# Mutating a minibinder against RNA polymerase factor sigma C

The target is RNA polymerase factor sigma C from Lottiidibacillus patelloidae.

Target sequence: MVKNRDSLYLERAYEEQRFTVLLDEYGEKLTRLAYTYVKDWGKAEDIVQDTFISFYEKQHQFRGECSLKNWLFKLTINRCKDYLKSSAYKRLIFGTILEKWIPTTNTSPELKLITKNEYEQLATHIMNLPIKYRECIIFYYQEELSIAEMSQMLQEKESTIKTRLHRAREMLKKEMVAEERDSNG

Starting binder: SLEEEREEILEEVEEIVKELEEDPNPDPEELKEVKQFFFLVFIKLVKLGASDEEFDRFDKAFDRLKEL

A model of the two together, with the target as the first chain:
Amino acid sequence: MVKNRDSLYLERAYEEQRFTVLLDEYGEKLTRLAYTYVKDWGKAEDIVQDTFISFYEKQHQFRGECSLKNWLFKLTINRCKDYLKSSAYKRLIFGTILEKWIPTTNTSPELKLITKNEYEQLATHIMNLPIKYRECIIFYYQEELSIAEMSQMLQEKESTIKTRLHRAREMLKKEMVAEERDSNG
Amino acid sequence: SLEEEREEILEEVEEIVKELEEDPNPDPEELKEVKQFFFLVFIKLVKLGASDEEFDRFDKAFDRLKEL
Repeated sequence: MVKNRDSLYLERAYEEQRFTVLLDEYGEKLTRLAYTYVKDWGKAEDIVQDTFISFYEKQHQFRGECSLKNWLFKLTINRCKDYLKSSAYKRLIFGTILEKWIPTTNTSPELKLITKNEYEQLATHIMNLPIKYRECIIFYYQEELSIAEMSQMLQEKESTIKTRLHRAREMLKKEMVAEERDSNG
Repeated sequence: SLEEEREEILEEVEEIVKELEEDPNPDPEELKEVKQFFFLVFIKLVKLGASDEEFDRFDKAFDRLKEL
């Protein structure tokens, strides 16, 4: 099979343009996602940078079996989990960095439903969930993935994901009740 | 009452999705903003102590929104 040089050049230019669009579109979102796993912005940025480098090198291996968004998320998640395994020795952070966890997006009209303090409290509780529950809440409610998409991305049965969502909500509600608990003698 | 507040929120969420479903060509930026708003609704429902049935109702509406 022979391709002329103009055809190969156009393919490379298209791939580079597509890469730039994906970086612009998903860079911040992937960084926020990585932060929910590693709880360190600098490391999150490093992981996302490595993800895009890997994507650029391996983009010919993408067979179109899922959306590019979900594939990039899967690559990022896998790198986060690999980092957490490798860093489990000494650098696993149980992050008490709570107030910096909230996304920088300010949506003033939507914040009228909850106070800024209420948002920060719940975000803190979400980030304190064990990772398997945390990722389900974030993917389903914040990243708007369907259960089917999460099943493919996380390599878990849909029933498992539904159960984890239920457990995560119960754990979050329990934390809200605990905050209202009276200290009495 | 908290139950009335949760019911009002769920009715509003369902109406928003219905209105968007009736739009044959919704603005992608508007869809993005509504999806972000639904995340804030989820947060509020947790704070208001929503039941599993109430979350199922919210989740159904959110799933419909995600398909747009």

All structures and binding effects here are computed, not measured, and may be mistaken.

Trial 1. Carrying lysine 35 to phenylalanine and valine 46 to lysine, the binder forms a predicted interaction much weaker than that of its parent, the best design so far. In the parent's second helix, Lys35 lies against the target's Glu144, and Val46 against its Leu172 and Lys173. The mutant cannot be placed reliably. A new positive charge beside Lys173 may be costly, but either mutation could be responsible.

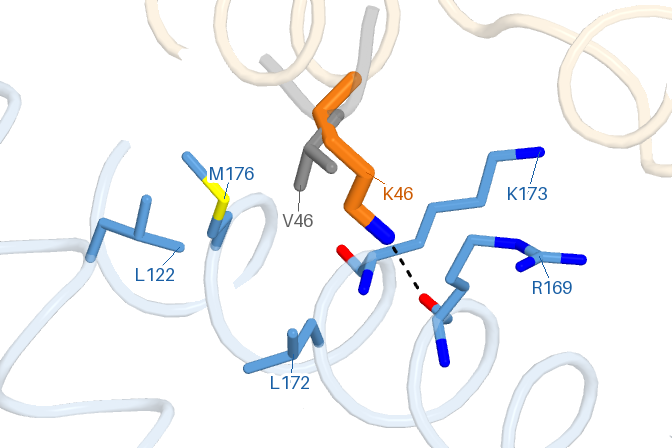
Valine 46 to lysine near the target's Leu172 and Lys173, with the old side chain gray, the new one orange and target residues blue. Throughout, dashed lines are the polar contacts of just the one model drawn; only those that persist from model to model count as bonds in the text.

Trial 2. In this model, valine 46 to serine with phenylalanine 55 to glutamine appears to leave the binder far worse at binding. Phe55, in the third helix, normally rests on the target's Arg169. No dependable complex emerges. Both mutations replace hydrophobic side chains with polar ones, plausibly sacrificing packing, though their effects cannot be separated.

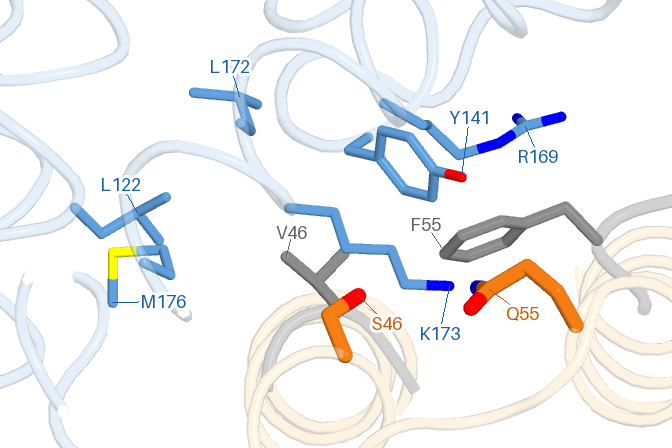
Valine 46 to serine and phenylalanine 55 to glutamine, with the target's Arg169, Leu172 and Lys173.

Trial 3. It seems from the prediction that phenylalanine 42 to tyrosine is highly unfavorable to binding. The parent's Phe42, in the second helix, nestles among the target's Ile137, Tyr141 and Arg169, while the mutant's position is uncertain. Only a hydroxyl is added, suggesting that this site lacks the room or the hydrogen-bonding partner to accept it.

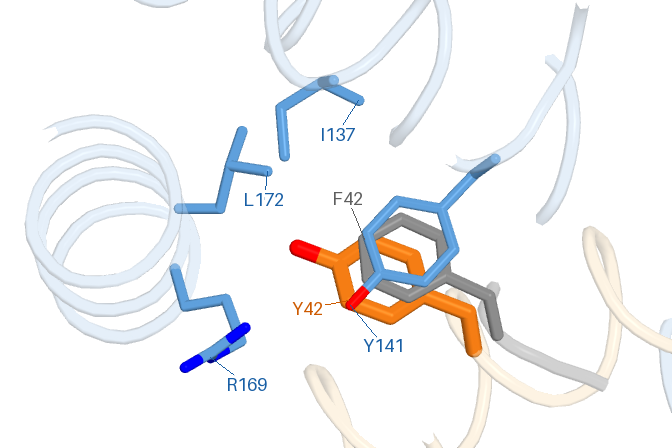
Phenylalanine 42 to tyrosine, with the target's Ile137, Tyr141, Arg169 and Leu172.

Trial 4. Judged against the parent, lysine 66 to arginine confers diminished predicted binding. Near the end of the third helix, Lys66 hydrogen-bonds to the target backbone at Tyr140 and Leu145. Arginine bonds at Tyr140 and Glu144 instead and touches more of the adjoining target loop. Its broad, flat tip may suit this backbone less well than lysine's compact amino group.

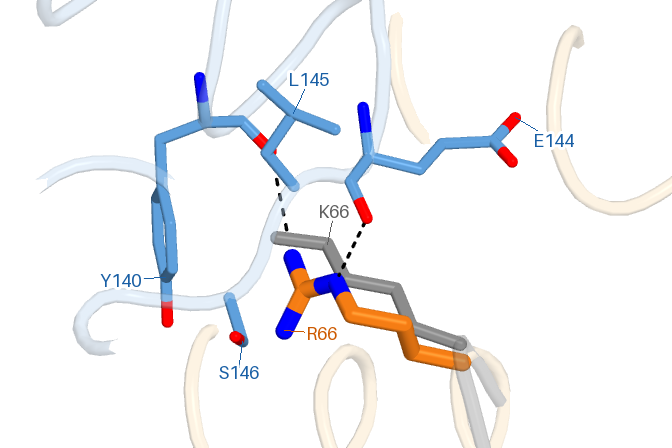
Lysine 66 to arginine, with the target's Tyr140, Glu144, Leu145 and Ser146.

Trial 5. For phenylalanine 39 to tyrosine with aspartate 52 to glutamate, the computed change in binding is an increase, and both mutations enter the parent. In the second helix, position 39 trades packing on the target's Tyr141 and Gln142 for a hydrogen bond to Glu144. In the third, the longer Glu52 keeps a hydrogen bond to the target's His166 and now packs against it too, though it remains near the like-charged Glu170. Either mutation could supply the gain.

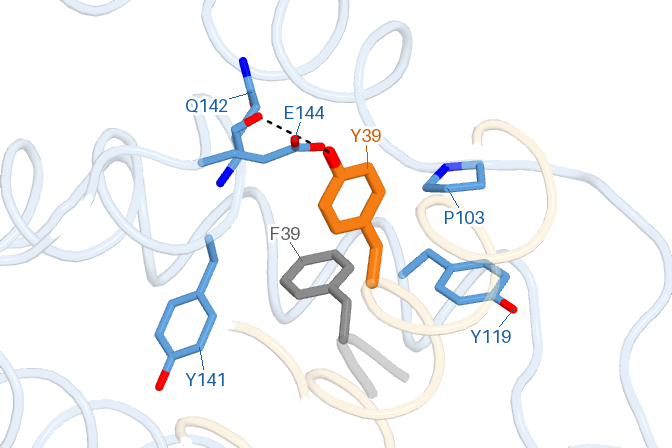
Phenylalanine 39 to tyrosine, with the target's Tyr119, Tyr141, Gln142 and Glu144.

Trial 6. Carrying glutamate 52 to leucine, the binder is expected to interact more weakly than the parent. Leucine still touches the target's His166 but cannot hydrogen-bond to it, and the binder's Ala50 loses its backbone bond to the target's Lys173. These polar contacts apparently outweigh any relief from removing a negative charge near the target's Glu170.

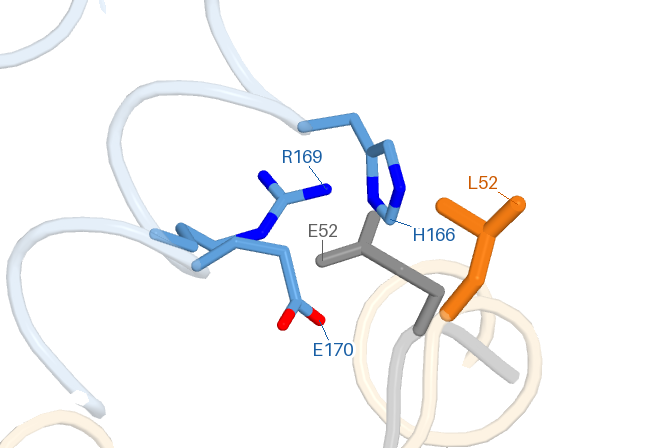
Glutamate 52 to leucine, with the target's His166, Arg169 and Glu170.

Trial 7. In this model, lysine 35 to isoleucine appears to leave the binder much worse at binding. In the current parent, Lys35 both lies against the target's Glu144 and forms a salt bridge with it. Isoleucine preserves only the packing, which suggests that a positive charge is valuable beside this acidic residue.

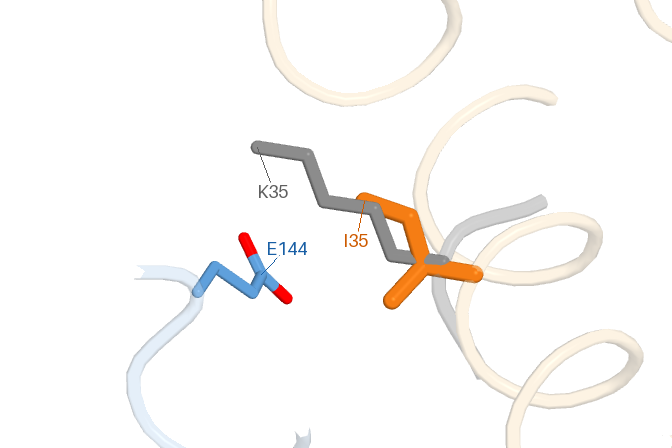
Lysine 35 to isoleucine, with the target's Glu144.

Trial 8. It seems that valine 13 to alanine is favorable to predicted binding, and it is carried forward. Neither side chain at this first-helix position makes lasting contact with the target, although the binder's Val46 now reaches the target's Met176. Alanine favors helices more than valine does and may help the binder settle, but the contacts do not establish a cause.

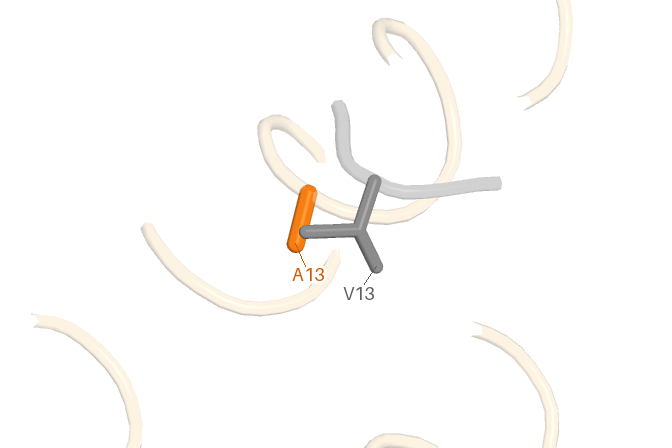
Valine 13 to alanine, with no target residue close enough to be drawn.

Trial 9. Judged against the parent, glycine 49 to tryptophan with aspartate 63 to tyrosine confers greatly diminished binding in the model. In the loop before the third helix, tryptophan turns glancing contact into packing on the target's Lys173, Lys174 and Val177. Within that helix, Tyr63 gives up aspartate's hydrogen bond to the target's Tyr140. Losing that bond or the loop's flexible glycine could explain the drop.

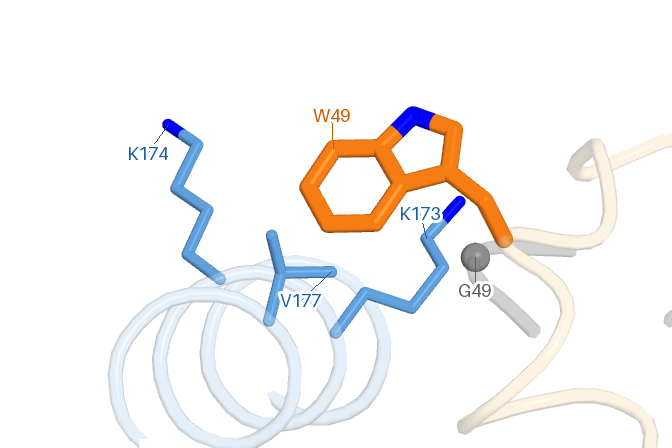
Glycine 49 to tryptophan, with the target's Lys173, Lys174 and Val177.

Trial 10. For tyrosine 39 to glutamate, the predicted change in binding is a decrease. The parent's Tyr39 now lies against the target's Lys100 and Trp101 while hydrogen-bonding to Glu144. Glutamate exchanges these contacts for packing and a hydrogen bond with the target's Tyr119. An aromatic ring probably fills this space better than a smaller, charged group.

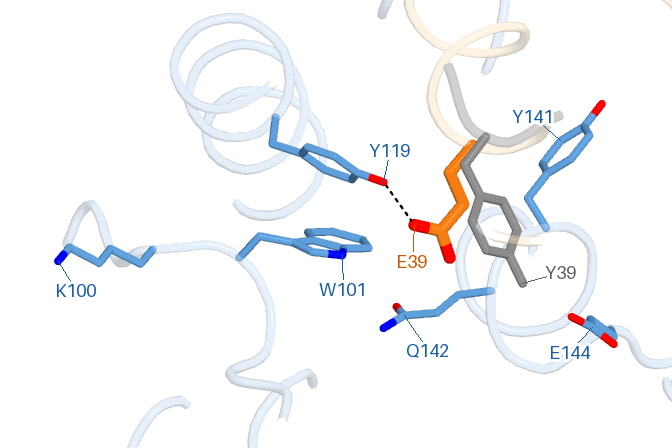
Tyrosine 39 to glutamate, with the target's Lys100, Trp101, Tyr119 and Glu144.

Trial 11. Carrying glutamate 52 to tryptophan, the binder forms a weaker modelled interaction than the parent. Glu52 by now has a salt bridge to the target's Arg169 as well as its hydrogen bond to His166. Tryptophan loses both and merely leans on His166. As with leucine, bulk seems a poor substitute for the carboxylate.

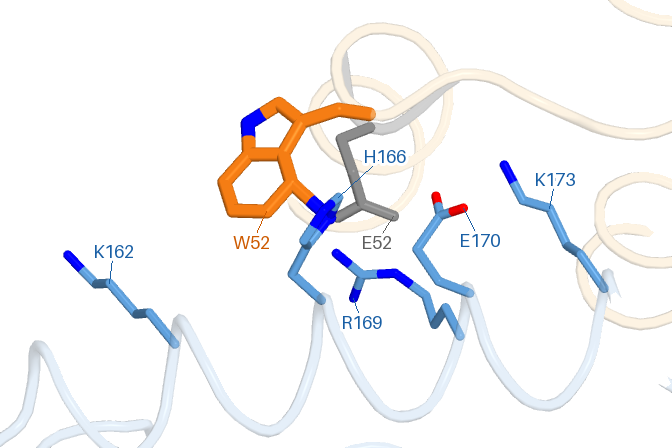
Glutamate 52 to tryptophan, with the target's His166, Arg169 and Glu170.

Trial 12. In this model, lysine 66 to methionine appears to leave the binder far worse at binding. Methionine maintains contact with the target's Glu144 but cannot donate hydrogen bonds to the backbone at Tyr140 and Leu145. Arginine, which could still bond to the backbone, cost less, so a positively charged donor is probably what this site requires.

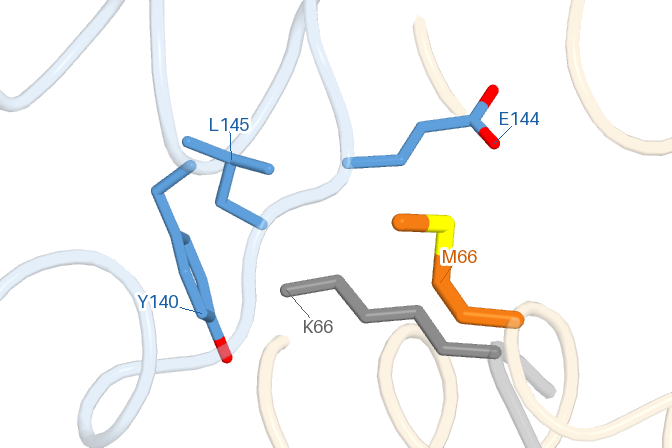
Lysine 66 to methionine, with the target's Tyr140, Glu144 and Leu145.

Trial 13. It seems that lysine 35 to tyrosine with phenylalanine 55 to tyrosine is strongly unfavorable to computed binding. Tyr35 lacks the salt bridge to the target's Glu144, and Tyr55 stays on the target's Arg169 but loses the parent's contact with Lys173. The result echoes that of isoleucine at position 35, though the share due to Tyr55 is unknown.

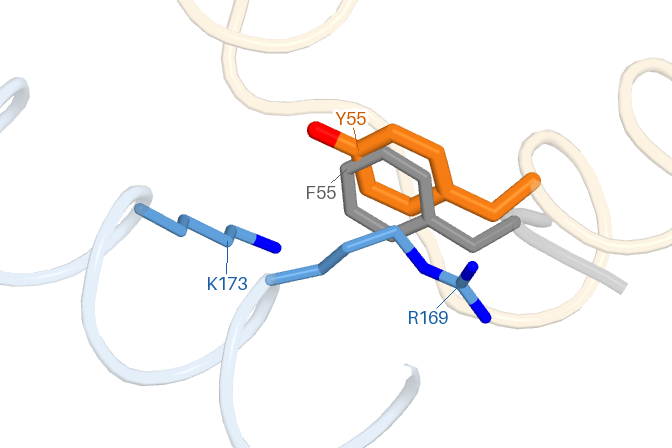
Phenylalanine 55 to tyrosine, with the target's Arg169 and Lys173.

Trial 14. Judged against the parent, alanine 50 to methionine confers reduced predicted binding. This loop residue keeps its backbone hydrogen bond to the target's Lys173, and the longer side chain adds no contact. The cost may be indirect: the binder's Glu52 loses its bond to the target's His166, Phe55 leaves the target's Lys173, and Glu12 approaches the target's like-charged Glu110.

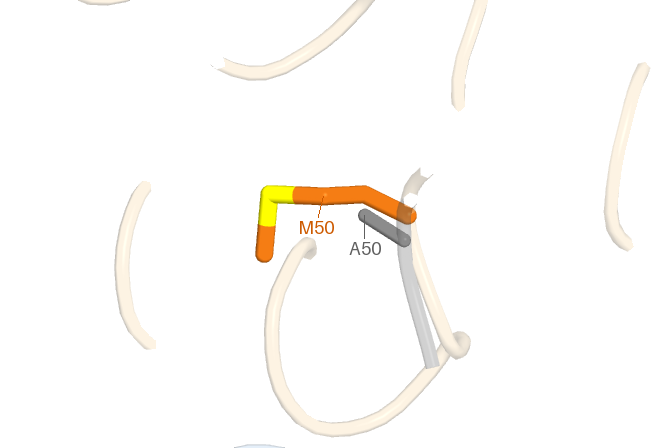
Alanine 50 to methionine, with no target residue near enough to be drawn.

Trial 15. For aspartate 59 to serine, the modelled change in binding is a large decrease. From the third helix, Asp59 packs against the target's Tyr140 and Tyr141, hydrogen-bonds to Tyr141 and forms a salt bridge with Arg169. Serine only grazes the two rings. It is evidently too short, and lacks the charge, to sustain this network.

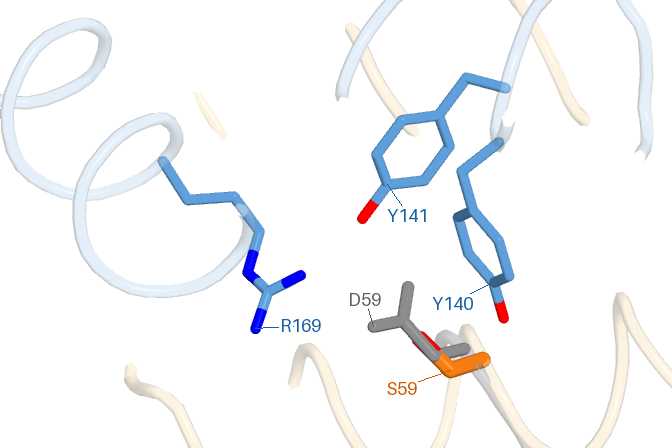
Aspartate 59 to serine, with the target's Tyr140, Tyr141 and Arg169.

Trial 16. Carrying isoleucine 43 to leucine, the binder forms a stronger predicted interaction and becomes the new parent. This second-helix position keeps the target's Tyr119 and Leu122 as neighbors but leaves Trp101. The binder shifts, bringing its Phe37 onto the target's Leu113 and its Tyr39 onto Tyr141 and Gln142. Leucine's different branching may allow a better overall fit, even though some contacts disappear, including the Lys35 salt bridge. That bridge is therefore not indispensable in every arrangement.

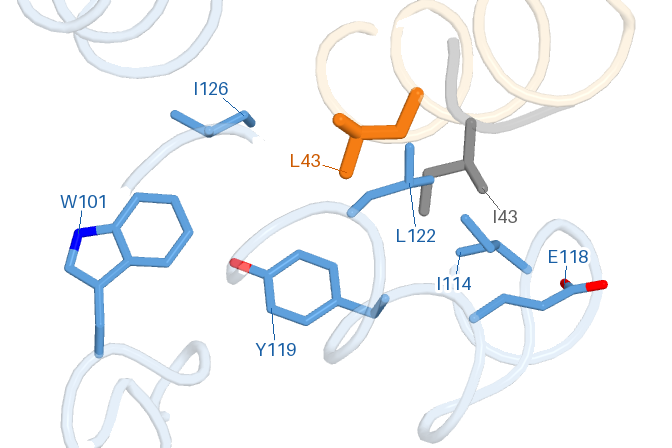
Isoleucine 43 to leucine, with the target's Trp101, Tyr119 and Leu122.

Trial 17. In this model, aspartate 63 to tyrosine appears to leave the binder much worse at binding. The hydrogen bond to the target's Tyr140 vanishes, and the new ring finds no lasting partner. A bond gained between the binder's Lys47 and the target's Gln121 does not compensate. This mutation alone could thus account for trial 9, leaving the effect of Trp49 unresolved.

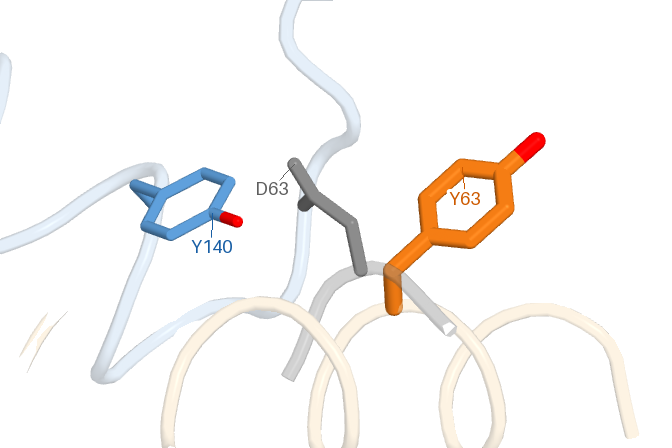
Aspartate 63 to tyrosine, with the target's Tyr140.

Trial 18. It seems that leucine 43 to phenylalanine is unfavorable to predicted binding. The ring keeps the target's Leu122, leaves Tyr119 and reaches Ile114, Glu118 and Met176. The binder shifts again, and although its Lys35 regains the salt bridge, Phe37, Tyr39 and Phe42 lose contact with the target's Leu113, Tyr141 and Ile137, respectively. The larger side chain probably displaces its neighbors.

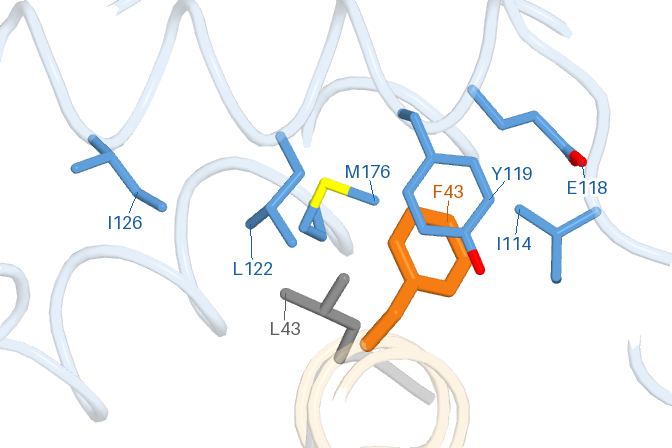
Leucine 43 to phenylalanine, with the target's Ile114, Glu118, Tyr119, Leu122 and Met176.

The best design is that of trial 16, which is predicted to bind far better than the starting binder. It carries valine 13 to alanine, phenylalanine 39 to tyrosine, isoleucine 43 to leucine and aspartate 52 to glutamate.

Final binder: SLEEEREEILEEAEEIVKELEEDPNPDPEELKEVKQFFYLVFLKLVKLGASEEEFDRFDKAFDRLKEL

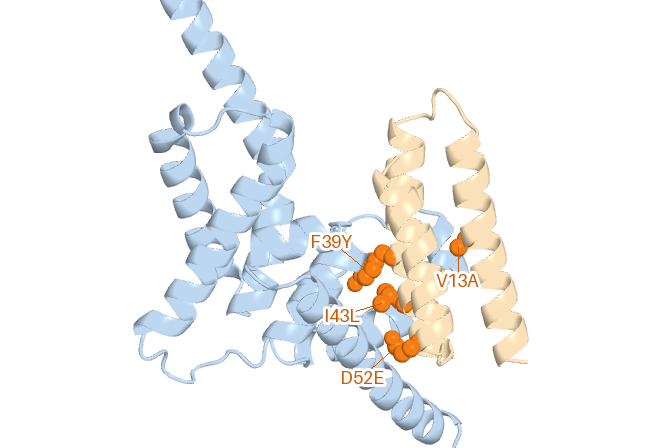
The final complex, with the target pale blue, the binder pale orange and the side chains that differ from the start as orange spheres.

Against this target, the predictions favor a closely fitted, largely hydrophobic second helix. They prefer phenylalanine at binder position 42 against the target's Ile137, Tyr141 and Arg169, leucine at 43 against Tyr119 and Leu122, and an aromatic ring at 39 among Trp101, Tyr119, Tyr141 and Gln142. Hydrophobic residues at 46 and 55 also appear suitable, though they were changed only alongside other mutations.

Around this patch, the predictions favor specific charged side chains: glutamate at 52 for the target's His166 and Arg169, aspartate at 59 for Tyr141 and Arg169, aspartate at 63 for Tyr140, lysine at 66 for the backbone at Tyr140 and Leu145, and lysine at 35 beside Glu144. Alanine is preferred at 13 and 50. They disfavor replacing those charges with uncharged groups, adding a hydroxyl at 42, placing an acid at 39, and adding bulk at 43 or 50, even when a larger residue touches more of the target.